# Side-chain edits in a minibinder against an Actinomyces DUF6881 protein

The target was a DUF6881 domain-containing protein from Actinomyces, and the sequence used may represent just one domain.

Target sequence: MSQYILSDWRSDDPENPFIVFVQIDSERYLERIINVFRDGRVEIESLWEEDPINISPPVPELQFINDQDEFTACYTTASLFETTWKEATDTRRLSPTSVNNLMQTLHNPDQGSGSA

Its site combined strand residues such as Trp9, Ile33, Glu45 and Phe71 with a loop running through Asp51, Ile55 and Pro57. The 75-residue helical binder met this surface mainly through its second helix.

Starting binder: MSLEEEIEKKAREAAKKLKKALESGDEEEIDRELKKVKGKIKVMFAYAYGGKGSKDIVEEIIEKIREYLIELFSQ

Backbone model:
């Protein structure tokens, strides 16, 4: 069963994404990732391909992520992830409206998770 | 297995997989592909070790992959 984690990464480095949306498997290893940059550009990756490069550790429990000053993270829904994934793959960008919706979900996770 | 040994093993595996996808193996092609790998892993390492604490680990992994790729293309 997949889980979906949305996070705000408040890094000073402009080469780091500021919004990260990951899909993880039951062992918490990455399946898909959407990295969103401050200029609206996105980078996407799927580890479902035949011979993926997977050298990443599993994602720690949400509390460990949230205990870090650089991150705010929440669980959210498959529906939000798939909608975001489609826009990212179709356009290689996220619109300002889509970005704002992700940020609102991070601030109000119960509203986002209620649609599961 | 130590963290260093695990990193080295995974970096060698990643280099072999990347070599299959690369045509010429020139420095610019390698650097473009390694930037994509770095973008994928740095978030996952930042979650696990912190944004500041993971930077050196991620850079080490990328440099090891680069070294192994160059070695593979030299064969």
């Amino acid at each position: 069963m997949s889980q979906y984690i949305l996070s705000d990464w408040r890094s000073d480095d402009p080469e780091n994404p500021f919004i990260v949306f990951v899909q993880i498997d039951s062992e918490r290893y990455l399946e898909r990732i959407i990295n969103v940059f401050r200029d609206g550009r996105v980078e996407i990756e799927s580890l479902w391909e035949e011979d993926p490069i997977n050298i990443s550790p599993p994602v720690p429990e949400l509390q460990f992520i949230n205990d870090q000053d650089e991150f705010t993270a929440c669980y959210t829904t498959a529906s939000l992830f798939e909608t975001t994934w489609k826009e990212a793959t179709d356009t290689r960008r996220l619109s300002p409206t889509s970005v704002n919706n992700l940020m609102q979900t991070l601030h109000n996770p119960d509203q986002g998770s209620g649609s599961a | 297995m130590s963290l260093e040994e695990e990193i080295e093993k995974k970096a060698r595996e990643a280099a072999k997989k990347l070599k299959k996808a690369l045509e010429s193996g020139d420095e610019e092609e390698i650097d473009r592909e390694l930037k994509k790998v770095k973008g994928k892993i740095k978030v996952m390492f930042a979650y696990a070790y912190g944004g500041k604490g993971s930077k050196d680990i991620v850079e080490e992994i990328i440099e090891k992959i680069r070294e192994y790729l160059i070695e593979l293309f030299s064969q």

All structures and binding outcomes described here were computed, and none was measured. Each design was made from the best one so far, called the template, and compared with it. Edits always refer to the binder.

## K17N

Predicted affinity was essentially unchanged by K17N, and the template stayed. In the first helix, binder Lys17 had formed a salt bridge with target Asp51 and contacted Pro52 and Ile53, whereas Asn17 touched only Glu50. A new salt bridge from binder Lys40 to target Glu45 may have compensated.

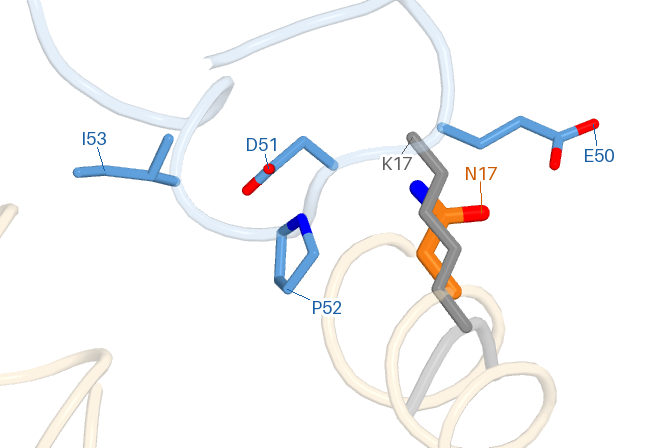
K17N beside target Glu50 and Asp51, with the old side chain gray, the new one orange and target residues blue. Here and below, any dashes link polar atoms that lie close in one sampled model; the text follows the consensus of the predictions, so the two can differ.

## M44K, F45N and K52R

The design with M44K, F45N and K52R underperformed in silico and was dropped. In the second helix, Lys44 paired with target Glu45 but placed a charge among Leu30, Ile33 and Leu47. Binder Asn45 traded the ring's contact with target Pro57 for a hydrogen bond to the Ile55 backbone, while binder position 52 remained peripheral. Polar groups probably suited this nonpolar surface poorly.

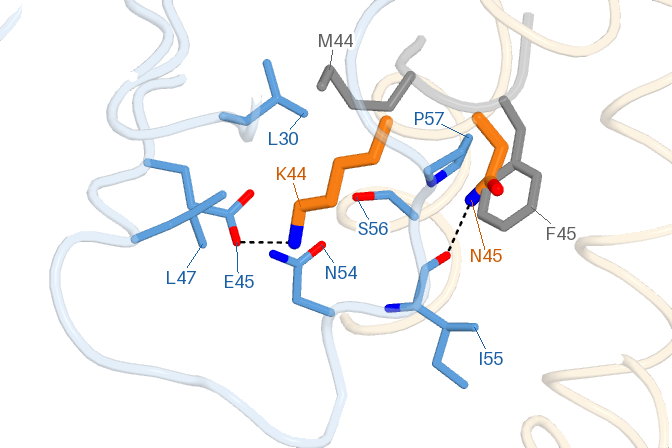
M44K and F45N near target Leu30, Glu45, Ile55 and Pro57.

## A48V

A48V left predicted affinity about level and was not kept. Binder Ala48 already rested against target Pro57, and valine extended the contact to Pro60 without evident benefit.

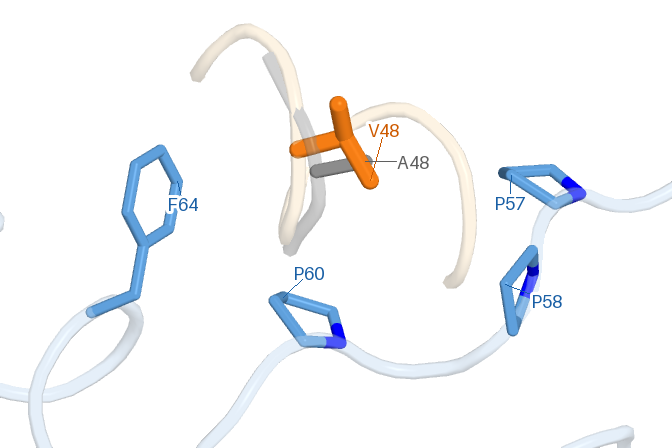
A48V beside target Pro57 and Pro60.

## K17Y, K40L and V43H

Together, K17Y, K40L and V43H were predicted to weaken binding, so the template stood. Tyr17 lost the salt bridge to target Asp51, while binder Leu40 added contact with target Ile33. Binder His43 met the same target residues as valine (Trp9, Val20 and Ile33), where a polar ring may have been costly to bury.

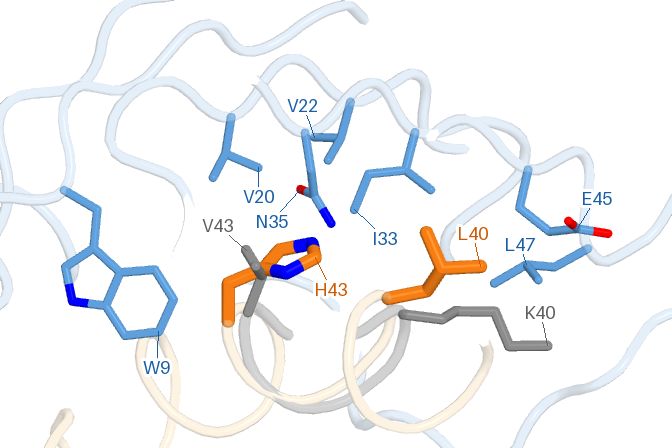
V43H and K40L near target Trp9, Val20, Ile33 and Glu45.

## V43A

V43A roughly tied with the template by the score and was set aside. Alanine still touched target Trp9 and Val20 but no longer reached Ile33, suggesting that this last contact was dispensable.

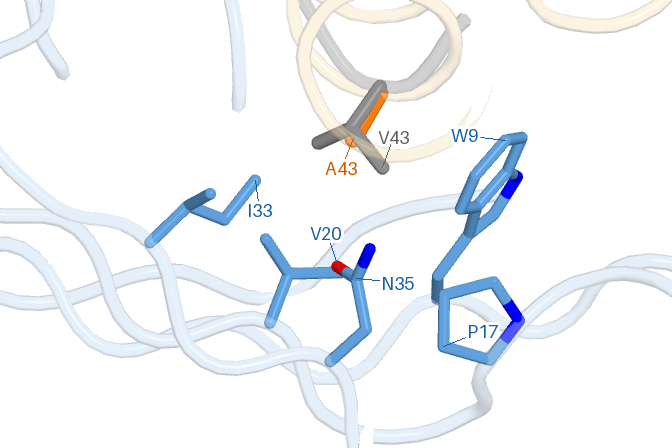
V43A facing target Trp9, Val20 and Ile33.

## F45Y and G51P

With F45Y and G51P, predicted affinity increased, and this design became the template. Tyr45 kept a ring against target Pro57 and added a hydrogen bond to the Ile55 backbone. In the binder's loop, Pro51 exchanged glycine's backbone hydrogen bond to target Glu70 for close contact with Gln68, Glu70 and Phe71. Proline may also have stiffened the loop, but neither edit was tested alone.

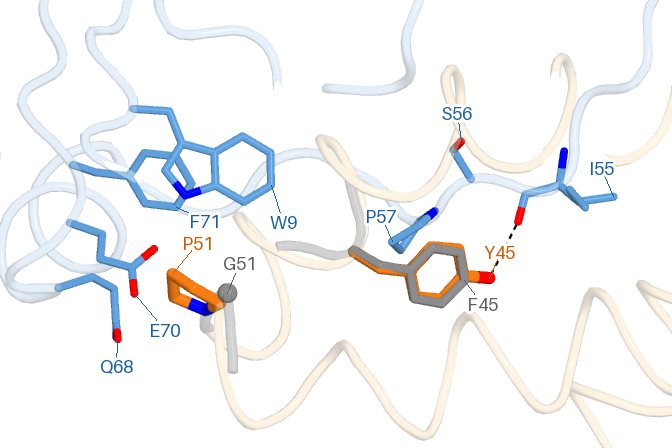
G51P and F45Y with target Ile55, Pro57, Glu70 and Phe71.

## K42Q, M44G and Y45F

The combination of K42Q, M44G and Y45F was inferior by the score and was discarded. Gln42 kept a hydrogen bond to target Asn16 but lost the one to the Glu15 backbone. Glycine largely gave up methionine's contacts with target Leu30, Ser56 and Val59, and phenylalanine lacked the hydroxyl to bond with target Ile55. Any of these losses could have mattered.

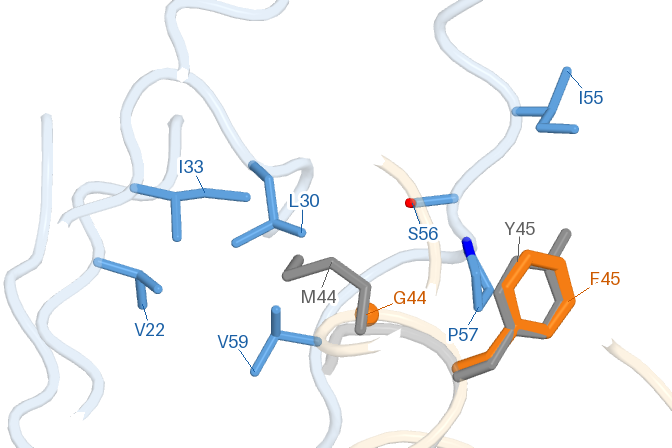
M44G and Y45F near target Leu30, Ile55, Ser56 and Pro57.

## I41L

I41L made little difference to predicted affinity and was not adopted. Leucine preserved the contact with target Ile55 and also reached Ser56, so either aliphatic shape appeared to fit.

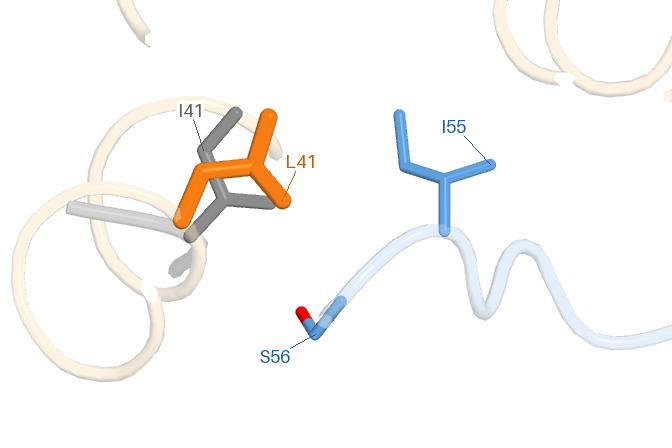
I41L against target Ile55 and Ser56.

## K17Y and M44Y

Predicted affinity was far lower with K17Y and M44Y, and neither was retained. Tyr17 touched only target Pro52, losing Asp51, Ile53 and a hydrogen bond to the backbone. Binder Tyr44 gained target Ile33 and Leu47 but lost Val59. Its bulk may have shifted the helix, since binder Lys40 and Lys42 also lost hydrogen bonds to the target backbone.

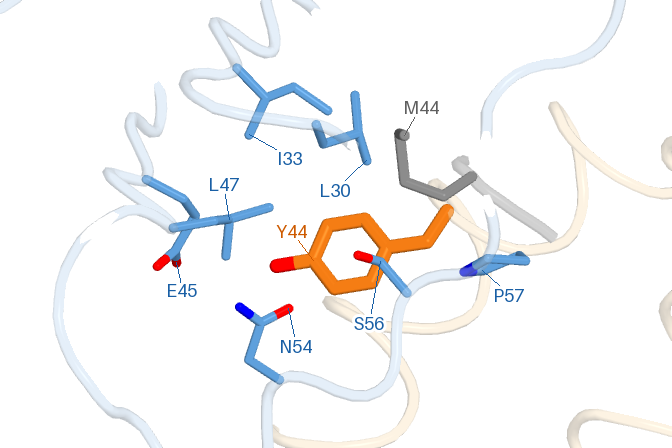
M44Y among target Leu30, Ile33, Leu47 and Ser56.

## K40M

K40M outperformed the template in silico and was carried forward. Lysine had lain against target Glu45 and hydrogen-bonded to the Ile53 backbone. Methionine stayed beside target Glu45 while reaching Leu30, Ile33 and Leu47. Covering this hydrophobic patch with a flexible, uncharged chain probably outweighed the lost bond.

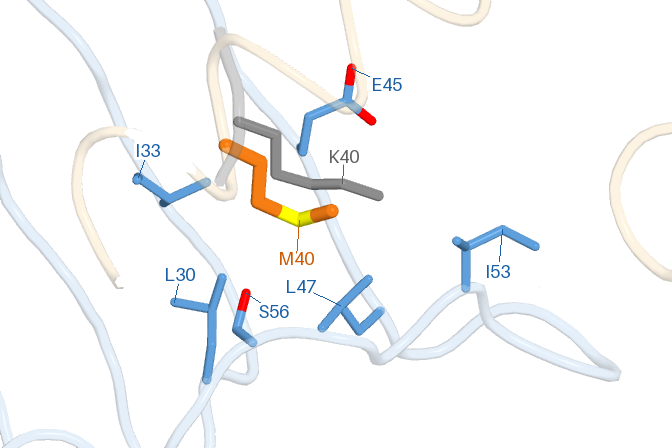
K40M among target Leu30, Ile33, Glu45 and Leu47.

## K10E, K17R and K20G

The first-helix edits K10E, K17R and K20G were predicted to weaken binding greatly, leaving the template in place. Glu10 still touched target Ile55. Binder Arg17 kept the salt bridge to target Asp51 but lost the hydrogen bond to Pro52, and glycine removed the other bridge to Asp51. Reduced positive charge near an acidic loop, or a helix loosened by glycine, could explain the drop.

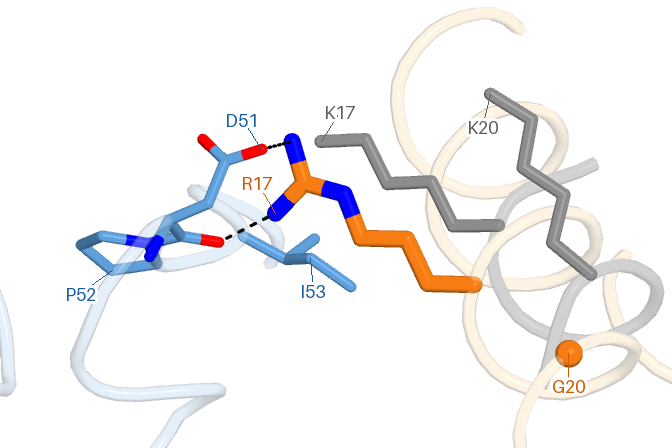
K17R and K20G beside target Asp51, Pro52 and Ile53.

## L18V and Y45W

After L18V and Y45W, predicted affinity decreased sharply, and both were dropped. The shorter Val18 only grazed target Ile53, while tryptophan kept tyrosine's interactions with target Ile55 and Pro57. Binder Met40, Lys42 and Val43 lost contacts, hinting that the larger ring disturbed the helix, but the contacts did not clearly explain so large a fall.

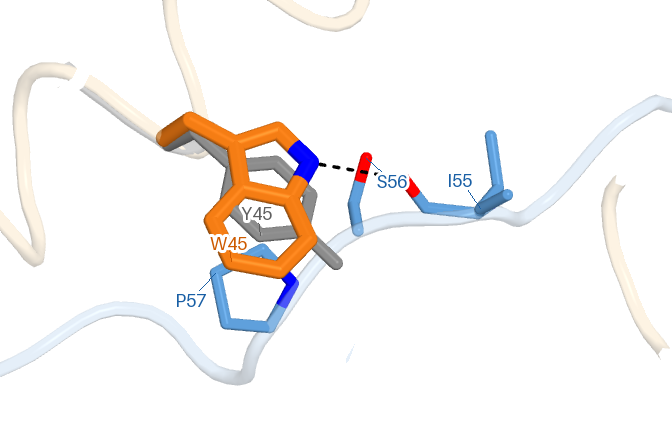
Y45W beside target Ile55, Ser56 and Pro57.

## M40R and Y47L

M40R with Y47L underperformed in silico and was not kept. Arg40 gained a salt bridge to target Glu45 but left Ile33 and Leu47. Late in the second helix, binder Tyr47 had touched target Ser7, Val59, Pro60, Ile65 and Phe71, with hydrogen bonds to Ser7 and Gln68. Leucine reached only Ile65 and Phe71, probably underfilling this pocket.

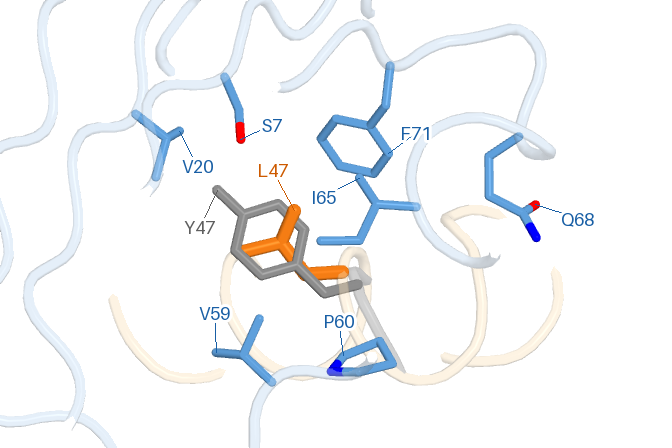
Y47L among target Ser7, Val59, Ile65 and Phe71.

## K17H, M44P and Y47F

K17H, M44P and Y47F were jointly predicted to strengthen binding and gave the new template. His17 replaced the salt bridge to target Asp51 with a hydrogen bond and met Trp48. Binder Pro44 touched only target Ser56. Binder Phe47 lost the hydroxyl's bond to target Ser7 but still filled the pocket. The compact proline may have let the helix settle differently, although no edit could be credited individually.

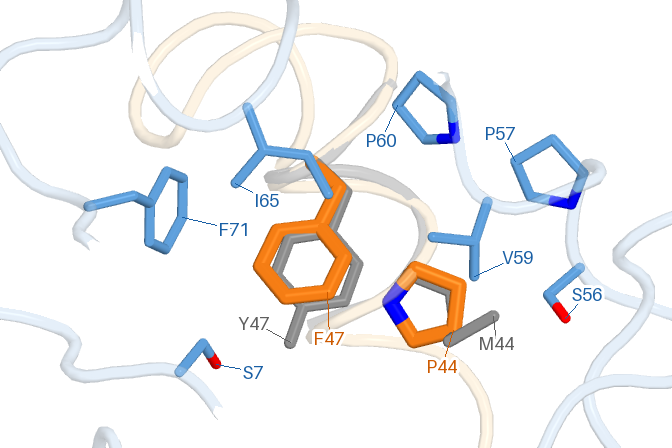
Y47F and M44P with target Ser7, Ser56, Val59 and Phe71.

## A21I, G39A and I41V

By the score, A21I, G39A and I41V were on a par with the template, which stayed. Binder position 21 remained off the interface. Ala39 kept its backbone hydrogen bond to target Asn35 and added contact with Glu43, while valine touched target Ile55 and Ser56 as isoleucine had.

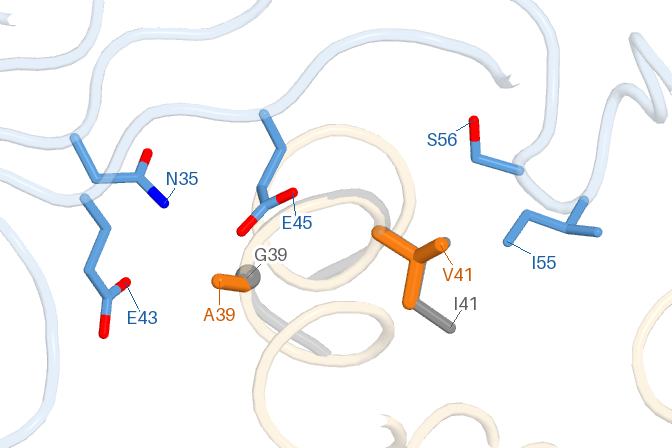
G39A and I41V near target Asn35, Glu43, Ile55 and Ser56.

## P44Y and F47Y

P44Y and F47Y gave much lower predicted affinity and were discarded. Tyr44 spread onto target Leu30 and Ile33. Binder Tyr47 regained the hydrogen bond to target Ser7 but lost its interactions with Pro60 and Gln68. Because earlier templates had accommodated Tyr47, crowding at binder position 44 seemed the likelier cause.

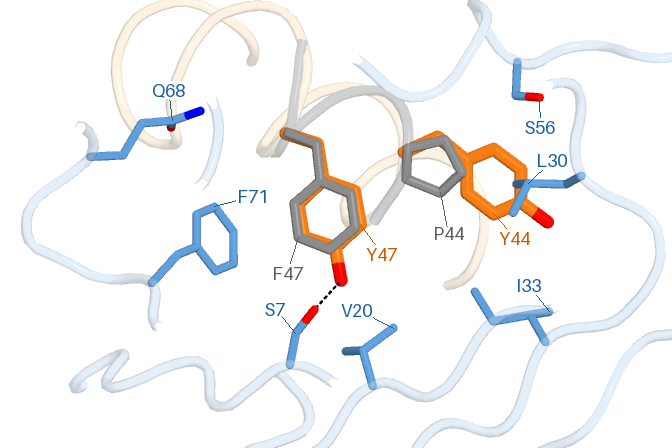
F47Y and P44Y near target Ser7, Leu30, Ile33 and Gln68.

## The resulting binder

The best design carried K17H, K40M, M44P, F45Y, Y47F and G51P. It was far superior to the start by the score, and its interface was modelled with confidence.

Final binder: MSLEEEIEKKAREAAKHLKKALESGDEEEIDRELKKVKGMIKVPYAFAYGPKGSKDIVEEIIEKIREYLIELFSQ

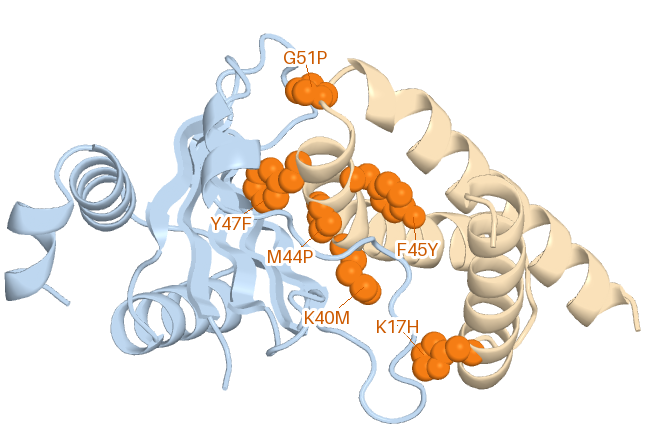
The final complex, with the target pale blue, the binder pale orange and side chains that differ from the start as orange spheres.

## What the predictions favored

The predictions favored a largely nonpolar face on the binder's second helix. An aromatic ring at position 47 filled the pocket around target Val59, Ile65 and Phe71, and binder Tyr45 both covered target Pro57 and bonded to the Ile55 backbone. Binder Met40, the only improvement isolated as a single edit, ended against target Glu45 and Trp48. Prolines at binder positions 44 and 51 each belonged to a favored combination, while positions 41, 43 and 48 tolerated modest aliphatic swaps.

Around this face, the favored design kept polar partners: binder His17 and Lys20 for target Asp51, and binder Lys42 for target Glu15 and Asn16.

The binder choices to avoid were all seen in combinations, so individual blame remained uncertain. They included tyrosine, lysine or glycine at 44, tyrosine at 17, histidine at 43, asparagine or tryptophan at 45, arginine at 40 with leucine at 47, and the joint replacement of Lys10 and Lys20 by glutamate and glycine.